A binder for this site on a VOC domain-containing protein from Bacilli had to cover exposed nonpolar side chains while accommodating the charged groups and backbone hydrogen-bonding partners around them. Burying a greasy surface is generally favorable, but taking water from a polar group is costly unless something replaces it.

Target sequence: MKIKAQGVSEVVLEVNDMKRAVDFWSGQLGFPVVQQWGYQDNQFTEEANEIWATWLYVGGPTRLGLWLPRNFNNQQLVEKASSVSLWNGLFDEGGVHVHLALYIGIDQIEAAIHLLESHHIDNKIITRGIHKRVYFKDTENNVIEFYTQSMEEDYLSRLNPM

Starting minibinder, 92 residues: LTPEEKKVFADAAKIRAIKDKALEIIESGKQSEEAFQAILKDVKALEKEVTNGMQKASLQILRGLVKAVIKGYQENDNPPGKAEWLKDFAAQ

All structures here were computed, and every effect on binding was a judgment drawn from a predicted interface rather than a measurement.

At the start, the binder's third helix set I61 against target Y57, P61 and R63, and L65 against target P32 and V34, while binder K67 formed a salt bridge with target E46. Its fourth helix brought W85 and F89 against target Y57. This design served as the initial running best.

The first design combined A57L, F89V and Q92R, and the predicted outcome was a decline in binding. Binder F89 had rested against target Y57, binder Q92 had hydrogen-bonded to that tyrosine, and binder A57 had only grazed target S9 and R63. The variant could not be placed reliably, so its contacts were unknown, and no single substitution could be blamed.

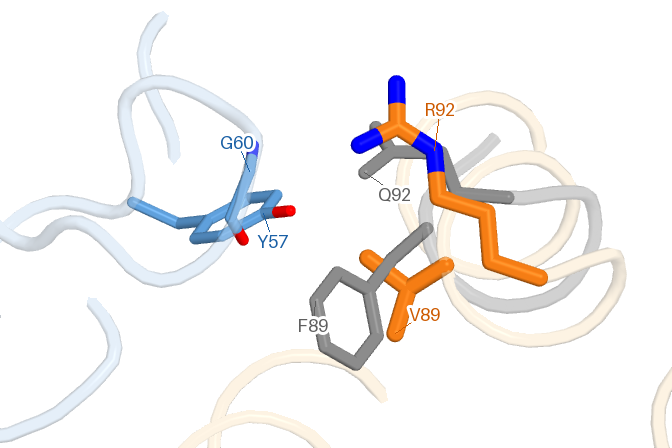
Q92R and F89V near target Y57 and G60, with old side chains in gray, new ones in orange and target residues in blue. Dashes in these pictures mark polar contacts in a single prediction; some don't hold up in repeat predictions, and the text doesn't count them.

According to the model, A57H probably raised affinity. Where alanine had scarcely reached from the third helix, histidine lay against target S9 and R63 and hydrogen-bonded to the backbone of target P61. Filling this partly polar space apparently outweighed the loss of backbone hydrogen bonds from binder G53 and M54 to target Q6, and of the methionine's contact with target P61. This design became the running best.

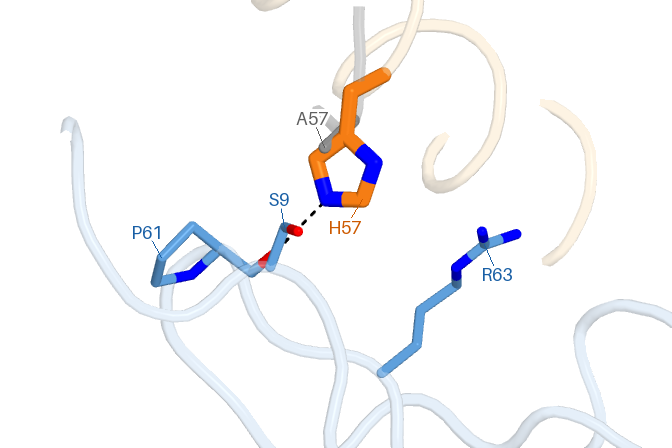
A57H with target S9, P61 and R63.

Incorporating Q60E, A68Y and N76G was predicted to increase affinity. On the third helix, E60 turned a marginal contact with target R63 into a salt bridge, and Y68 covered target P32 where alanine had merely brushed target V33. Binder H57 also gained a hydrogen bond to target R63, while binder loop position 76 made no lasting contact before or after. This comparison could not apportion credit, and all three substitutions were carried forward.

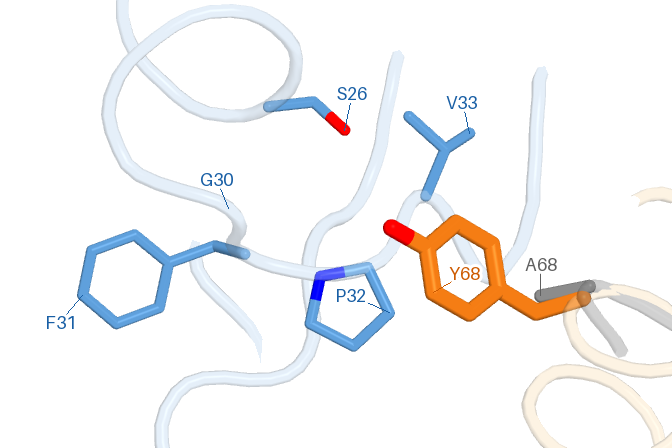
A68Y with target S26, G30, F31, P32 and V33.

Following Q92V, the modelled complex showed impaired binding. The binder's terminal glutamine had hydrogen-bonded to target Y57 and leaned on target G60. Valine, shorter and without a polar side chain, kept neither contact, which plausibly explained the decline.

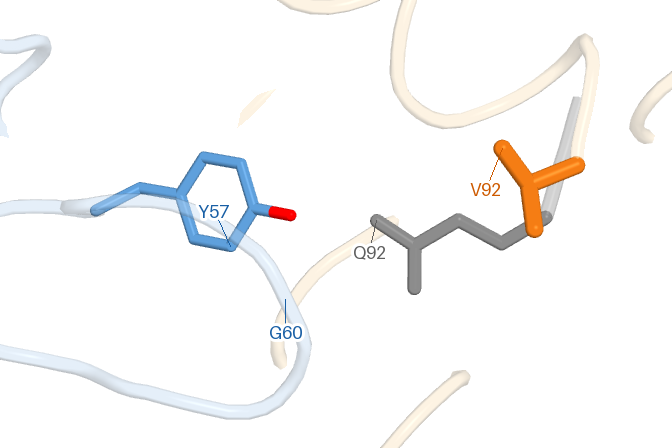
Q92V with target Y57 and G60.

Together, H57L, R63T and L65I in the binder greatly weakened predicted binding. Leucine could not reproduce the histidine's hydrogen bonds to target R63 and the target P61 backbone. The binder's own R63 had hydrogen-bonded to target Q35, a link that threonine lost. Binder I65, branched closer to its backbone than leucine, kept target Y57 but let go of target P32 and V34. Any of these losses could have contributed.

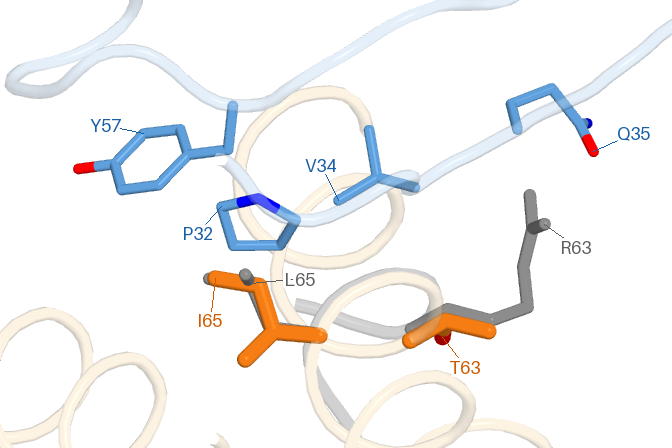
L65I and R63T with target P32, V34, Q35 and Y57.

With E60Q, computed binding was better. Restoring glutamine reduced the salt bridge with target R63 to a glancing contact, and binder H57 lost its hydrogen bond to that arginine. The contacts did not explain the gain, although an exposed salt bridge may fail to repay the cost of desolvating its charges. The running best now carried A57H, A68Y and N76G.

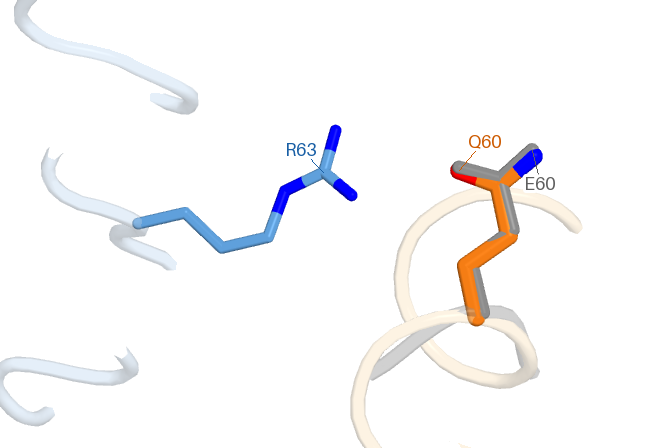
E60Q with target R63.

The next design introduced G64L, Y68W and W85V, and the predicted outcome was a steep decline. Binder W85 had nestled against target F31, P32 and Y57 and hydrogen-bonded to the backbone of target G30, a role for which valine lacks both the surface and the ring NH. The other substitutions added bulk where the binder had faced target P32, V33 and V34. No dependable bound structure emerged to distinguish lost contact from crowding.

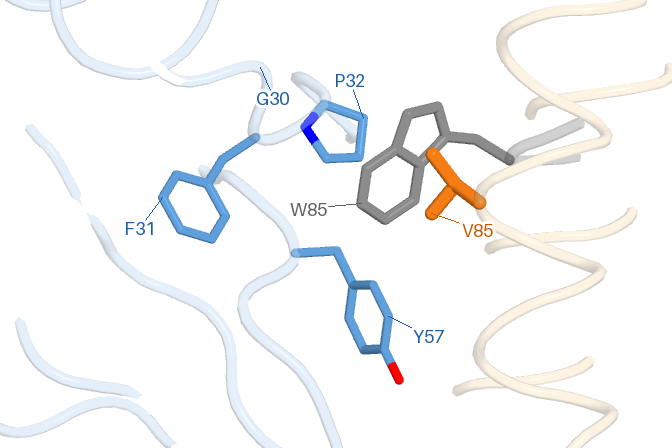
W85V with target G30, F31, P32 and Y57.

By the model's estimate, H57E, Q60D and I61W probably lowered affinity sharply. Binder H57 had engaged target S9 and the target P61 backbone, binder Q60 had skimmed target R63, and binder I61 had fitted among target Y57, P61 and R63. Neighboring acids might have repelled each other, or tryptophan might have been too large, but the variant's placement was too uncertain to tell.

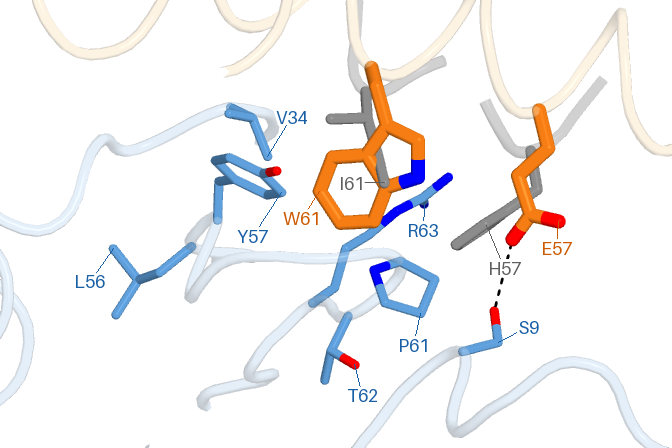
I61W and H57E with target S9, V34, Y57, P61 and R63.

Introducing M54Y, G64I and Y68N was expected to reduce affinity severely. These substitutions replaced a flexible methionine lying on target Q6, added a branched side chain beside target V33 and V34, and removed the ring covering target P32. The model found no convincing way to seat this binder, and the individual effects remained unresolved.

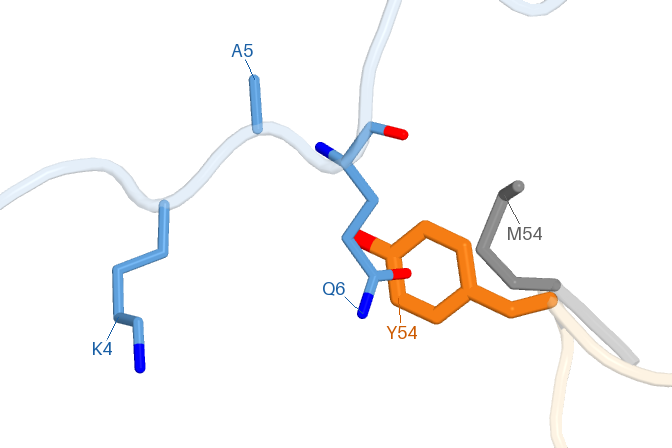
M54Y, with the variant laid onto the earlier design's pose, near target K4, A5 and Q6.

After F89W, the complex showed greatly impaired binding in the prediction. Tryptophan on the fourth helix still met target Y57, as phenylalanine had, and binder H57 gained contact with target P61. However, binder Q92 lost its hydrogen bond to target Y57. The larger ring may have disturbed the arrangement around that tyrosine, despite preserving aromatic character.

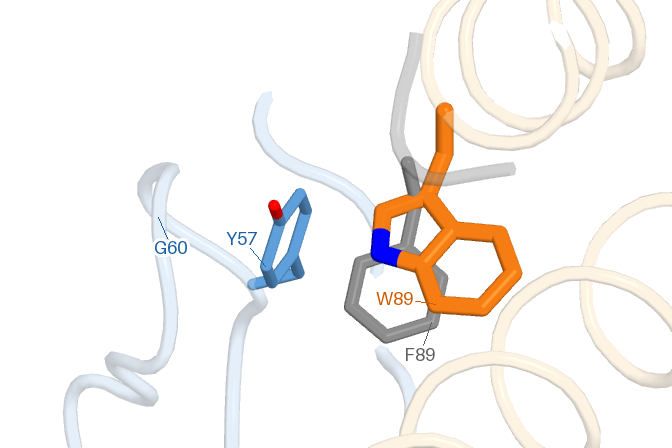
F89W with target Y57 and G60.

The binder substitutions Q60D, R63E and Q92T weakened computed binding by a wide margin. Aspartate, like glutamine, hardly reached target R63. Binder position 63 lost its faint contact with target Q35, and threonine gave up the terminal contacts with target Y57 and G60. Binder I61 also parted from target R63. New contacts from binder Y68 to target V33 and binder W85 to target G30 apparently did not compensate.

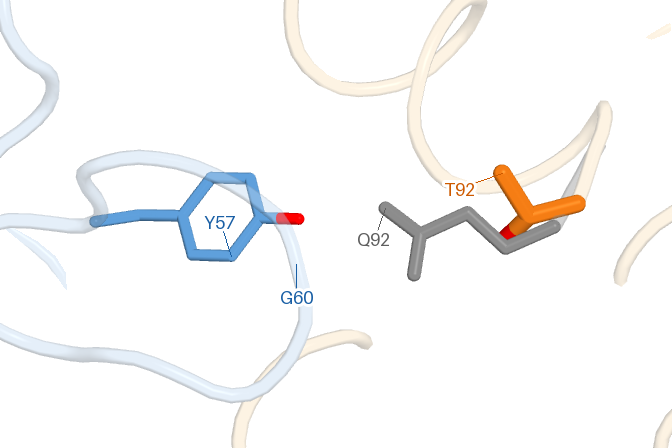
Q92T with target Y57 and G60.

Under I61R, predicted binding was far worse. Isoleucine had supplied a compact nonpolar surface against target Y57, P61 and R63. Arginine would have put a long, positively charged side chain beside the target's own arginine, a likely mismatch, although there was no reliable complex to inspect.

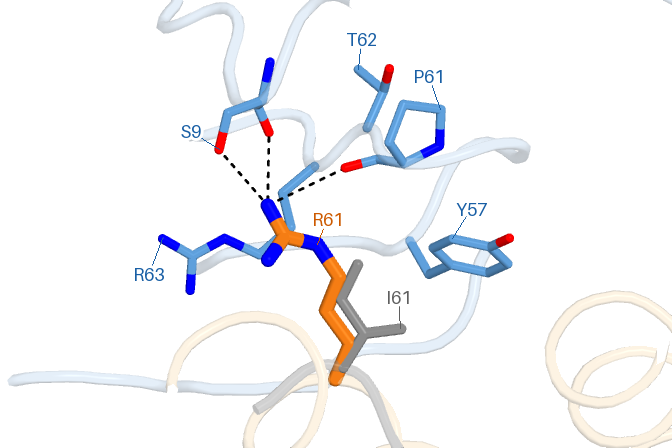
I61R with target S9, Y57, P61, T62 and R63.

Another design made the substitution G64W, and the computed result was a large drop in binding. Glycine had only lightly touched target V33 and V34, whereas tryptophan pressed against target V34 and R63. Meanwhile binder I61 lost target R63, binder L65 lost target V34, and binder K67 lost its salt bridge to target E46. The bulky ring seemed to win its contacts by displacing its neighbors along the helix.

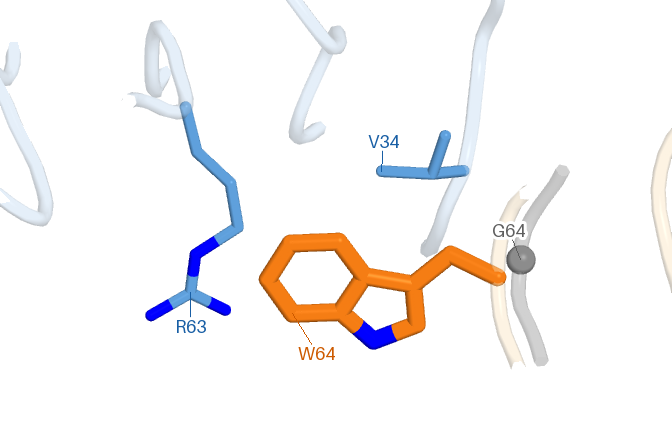
G64W with target V34 and R63.

The model indicated that Y68Q probably cut affinity substantially. Glutamine exchanged the tyrosine's contact with target P32 for contact with target V33 and a hydrogen bond to its backbone. Binder W85 gained contact with target G30, but binder I61 slipped off target P61. The added hydrogen bond appeared to be a poor trade for an aromatic face against proline.

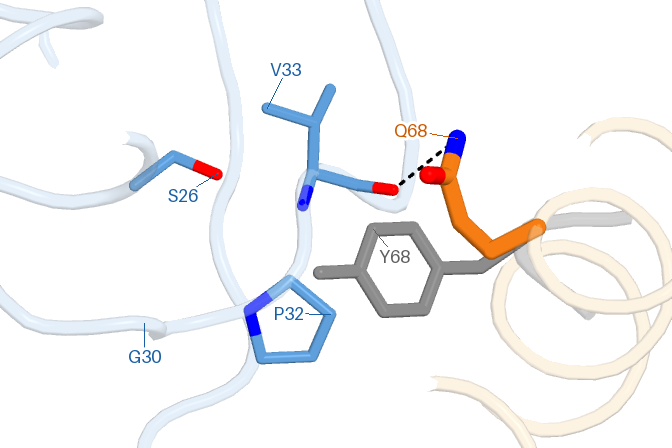
Y68Q with target S26, G30, P32 and V33.

Incorporating Q92F was predicted to reduce affinity. Phenylalanine retained contact with target G60 and also reached target P61, but could not hydrogen-bond to target Y57. Since valine had also lost that bond and fared worse, the polar interaction seemed more valuable here than extra nonpolar surface.

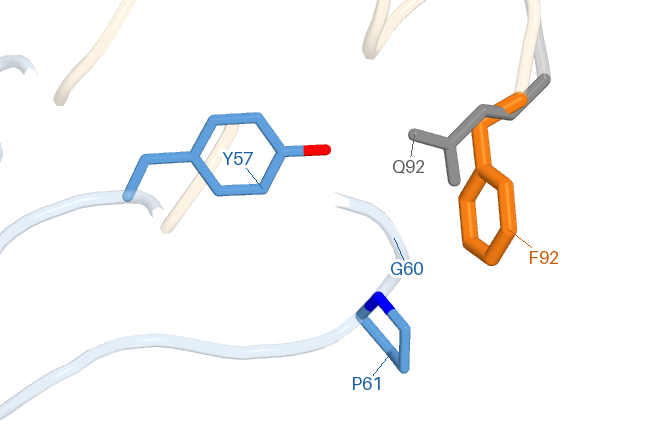
Q92F with target Y57, G60 and P61.

Following Y68A, the modelled complex bound much more weakly. Alanine gave up target P32 and only grazed target V33. This reversal isolated a substitution that had arrived in a group, supporting the inference that the tyrosine contributed in its own right by covering the proline.

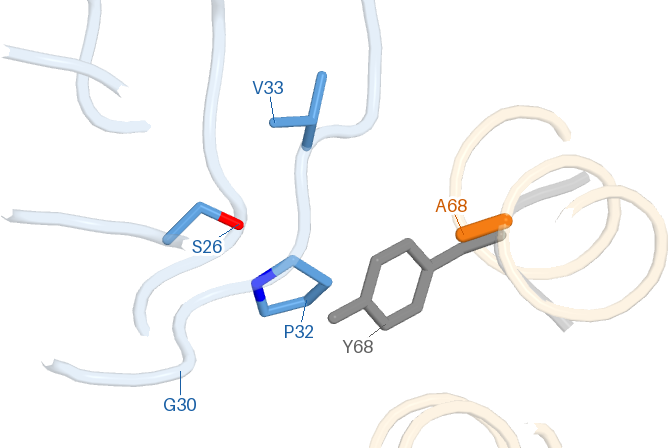
Y68A with target S26, G30, P32 and V33.

Placing Y68R in the binder markedly weakened predicted binding. Arginine still lay against target P32, and binder H57 gained a hydrogen bond to the backbone of target S9, but binder I61 lost target P61 and binder L65 lost target Y57. Merely reaching the proline thus seemed insufficient, and tyrosine's rigid ring may have done so with less disturbance to its neighbors.

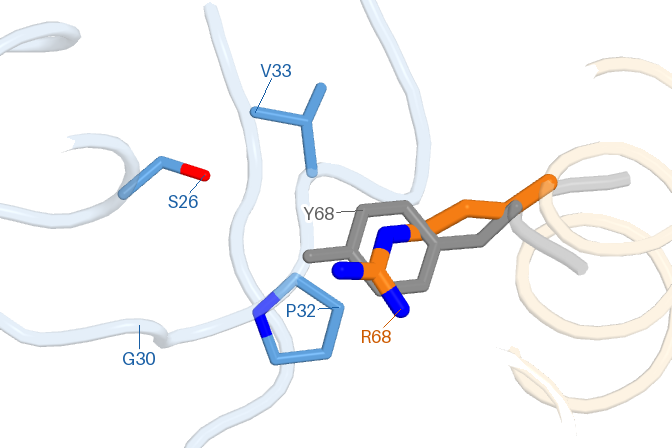
Y68R with target S26, G30, P32 and V33.

With I61A, binding was expected to be far worse. Alanine's methyl group was unlikely to span target Y57, P61 and R63 as isoleucine had, and the model settled on no trustworthy arrangement. Taken with the arginine result, this suggested that the position needed both adequate size and nonpolar character.

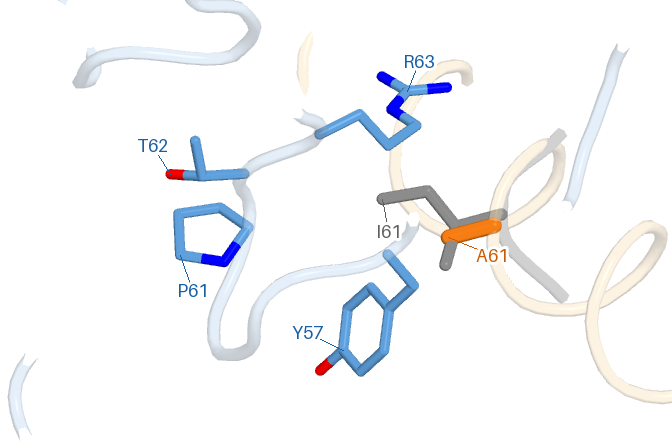
I61A with target Y57, P61, T62 and R63.

The best design overall was the one produced by E60Q, which differed from the start by A57H, A68Y and N76G. Its interface was modelled with confidence, and its predicted binding was far better than that of the starting design.

Final sequence: LTPEEKKVFADAAKIRAIKDKALEIIESGKQSEEAFQAILKDVKALEKEVTNGMQKHSLQILRGLVKYVIKGYQEGDNPPGKAEWLKDFAAQ

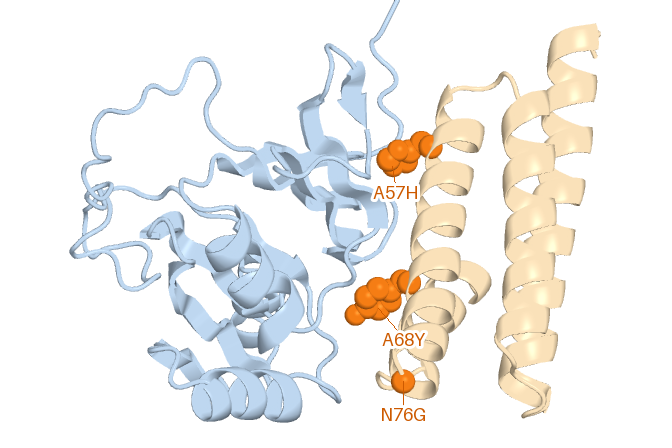
The whole final complex, with the target in pale blue, the binder in pale orange and side chains that differ from the start as orange spheres.

The predictions favored a closely fitted nonpolar core around target P32, Y57 and P61. On the binder, the clearest evidence supported isoleucine at 61, tyrosine at 68 and phenylalanine rather than tryptophan at 89. Binder L65 and W85 completed that core, although they were changed only alongside other residues. Around it, the favored polar side chains were histidine at binder position 57, bonding to the target P61 backbone, glutamine at 92, bonding to target Y57, and neutral glutamine over glutamate at 60. Binder M54 on target Q6 and binder K67 paired with target E46 remained in the interface, but their separate contributions, like that of N76G, were untested.

The predictions disfavored shrinking or charging binder position 61, replacing the glycine at 64 with a bulky residue, removing the ring at 68, and making position 92 nonpolar. An added salt bridge, hydrogen bond or larger side chain did not by itself improve computed binding, particularly when neighboring contacts were lost in exchange.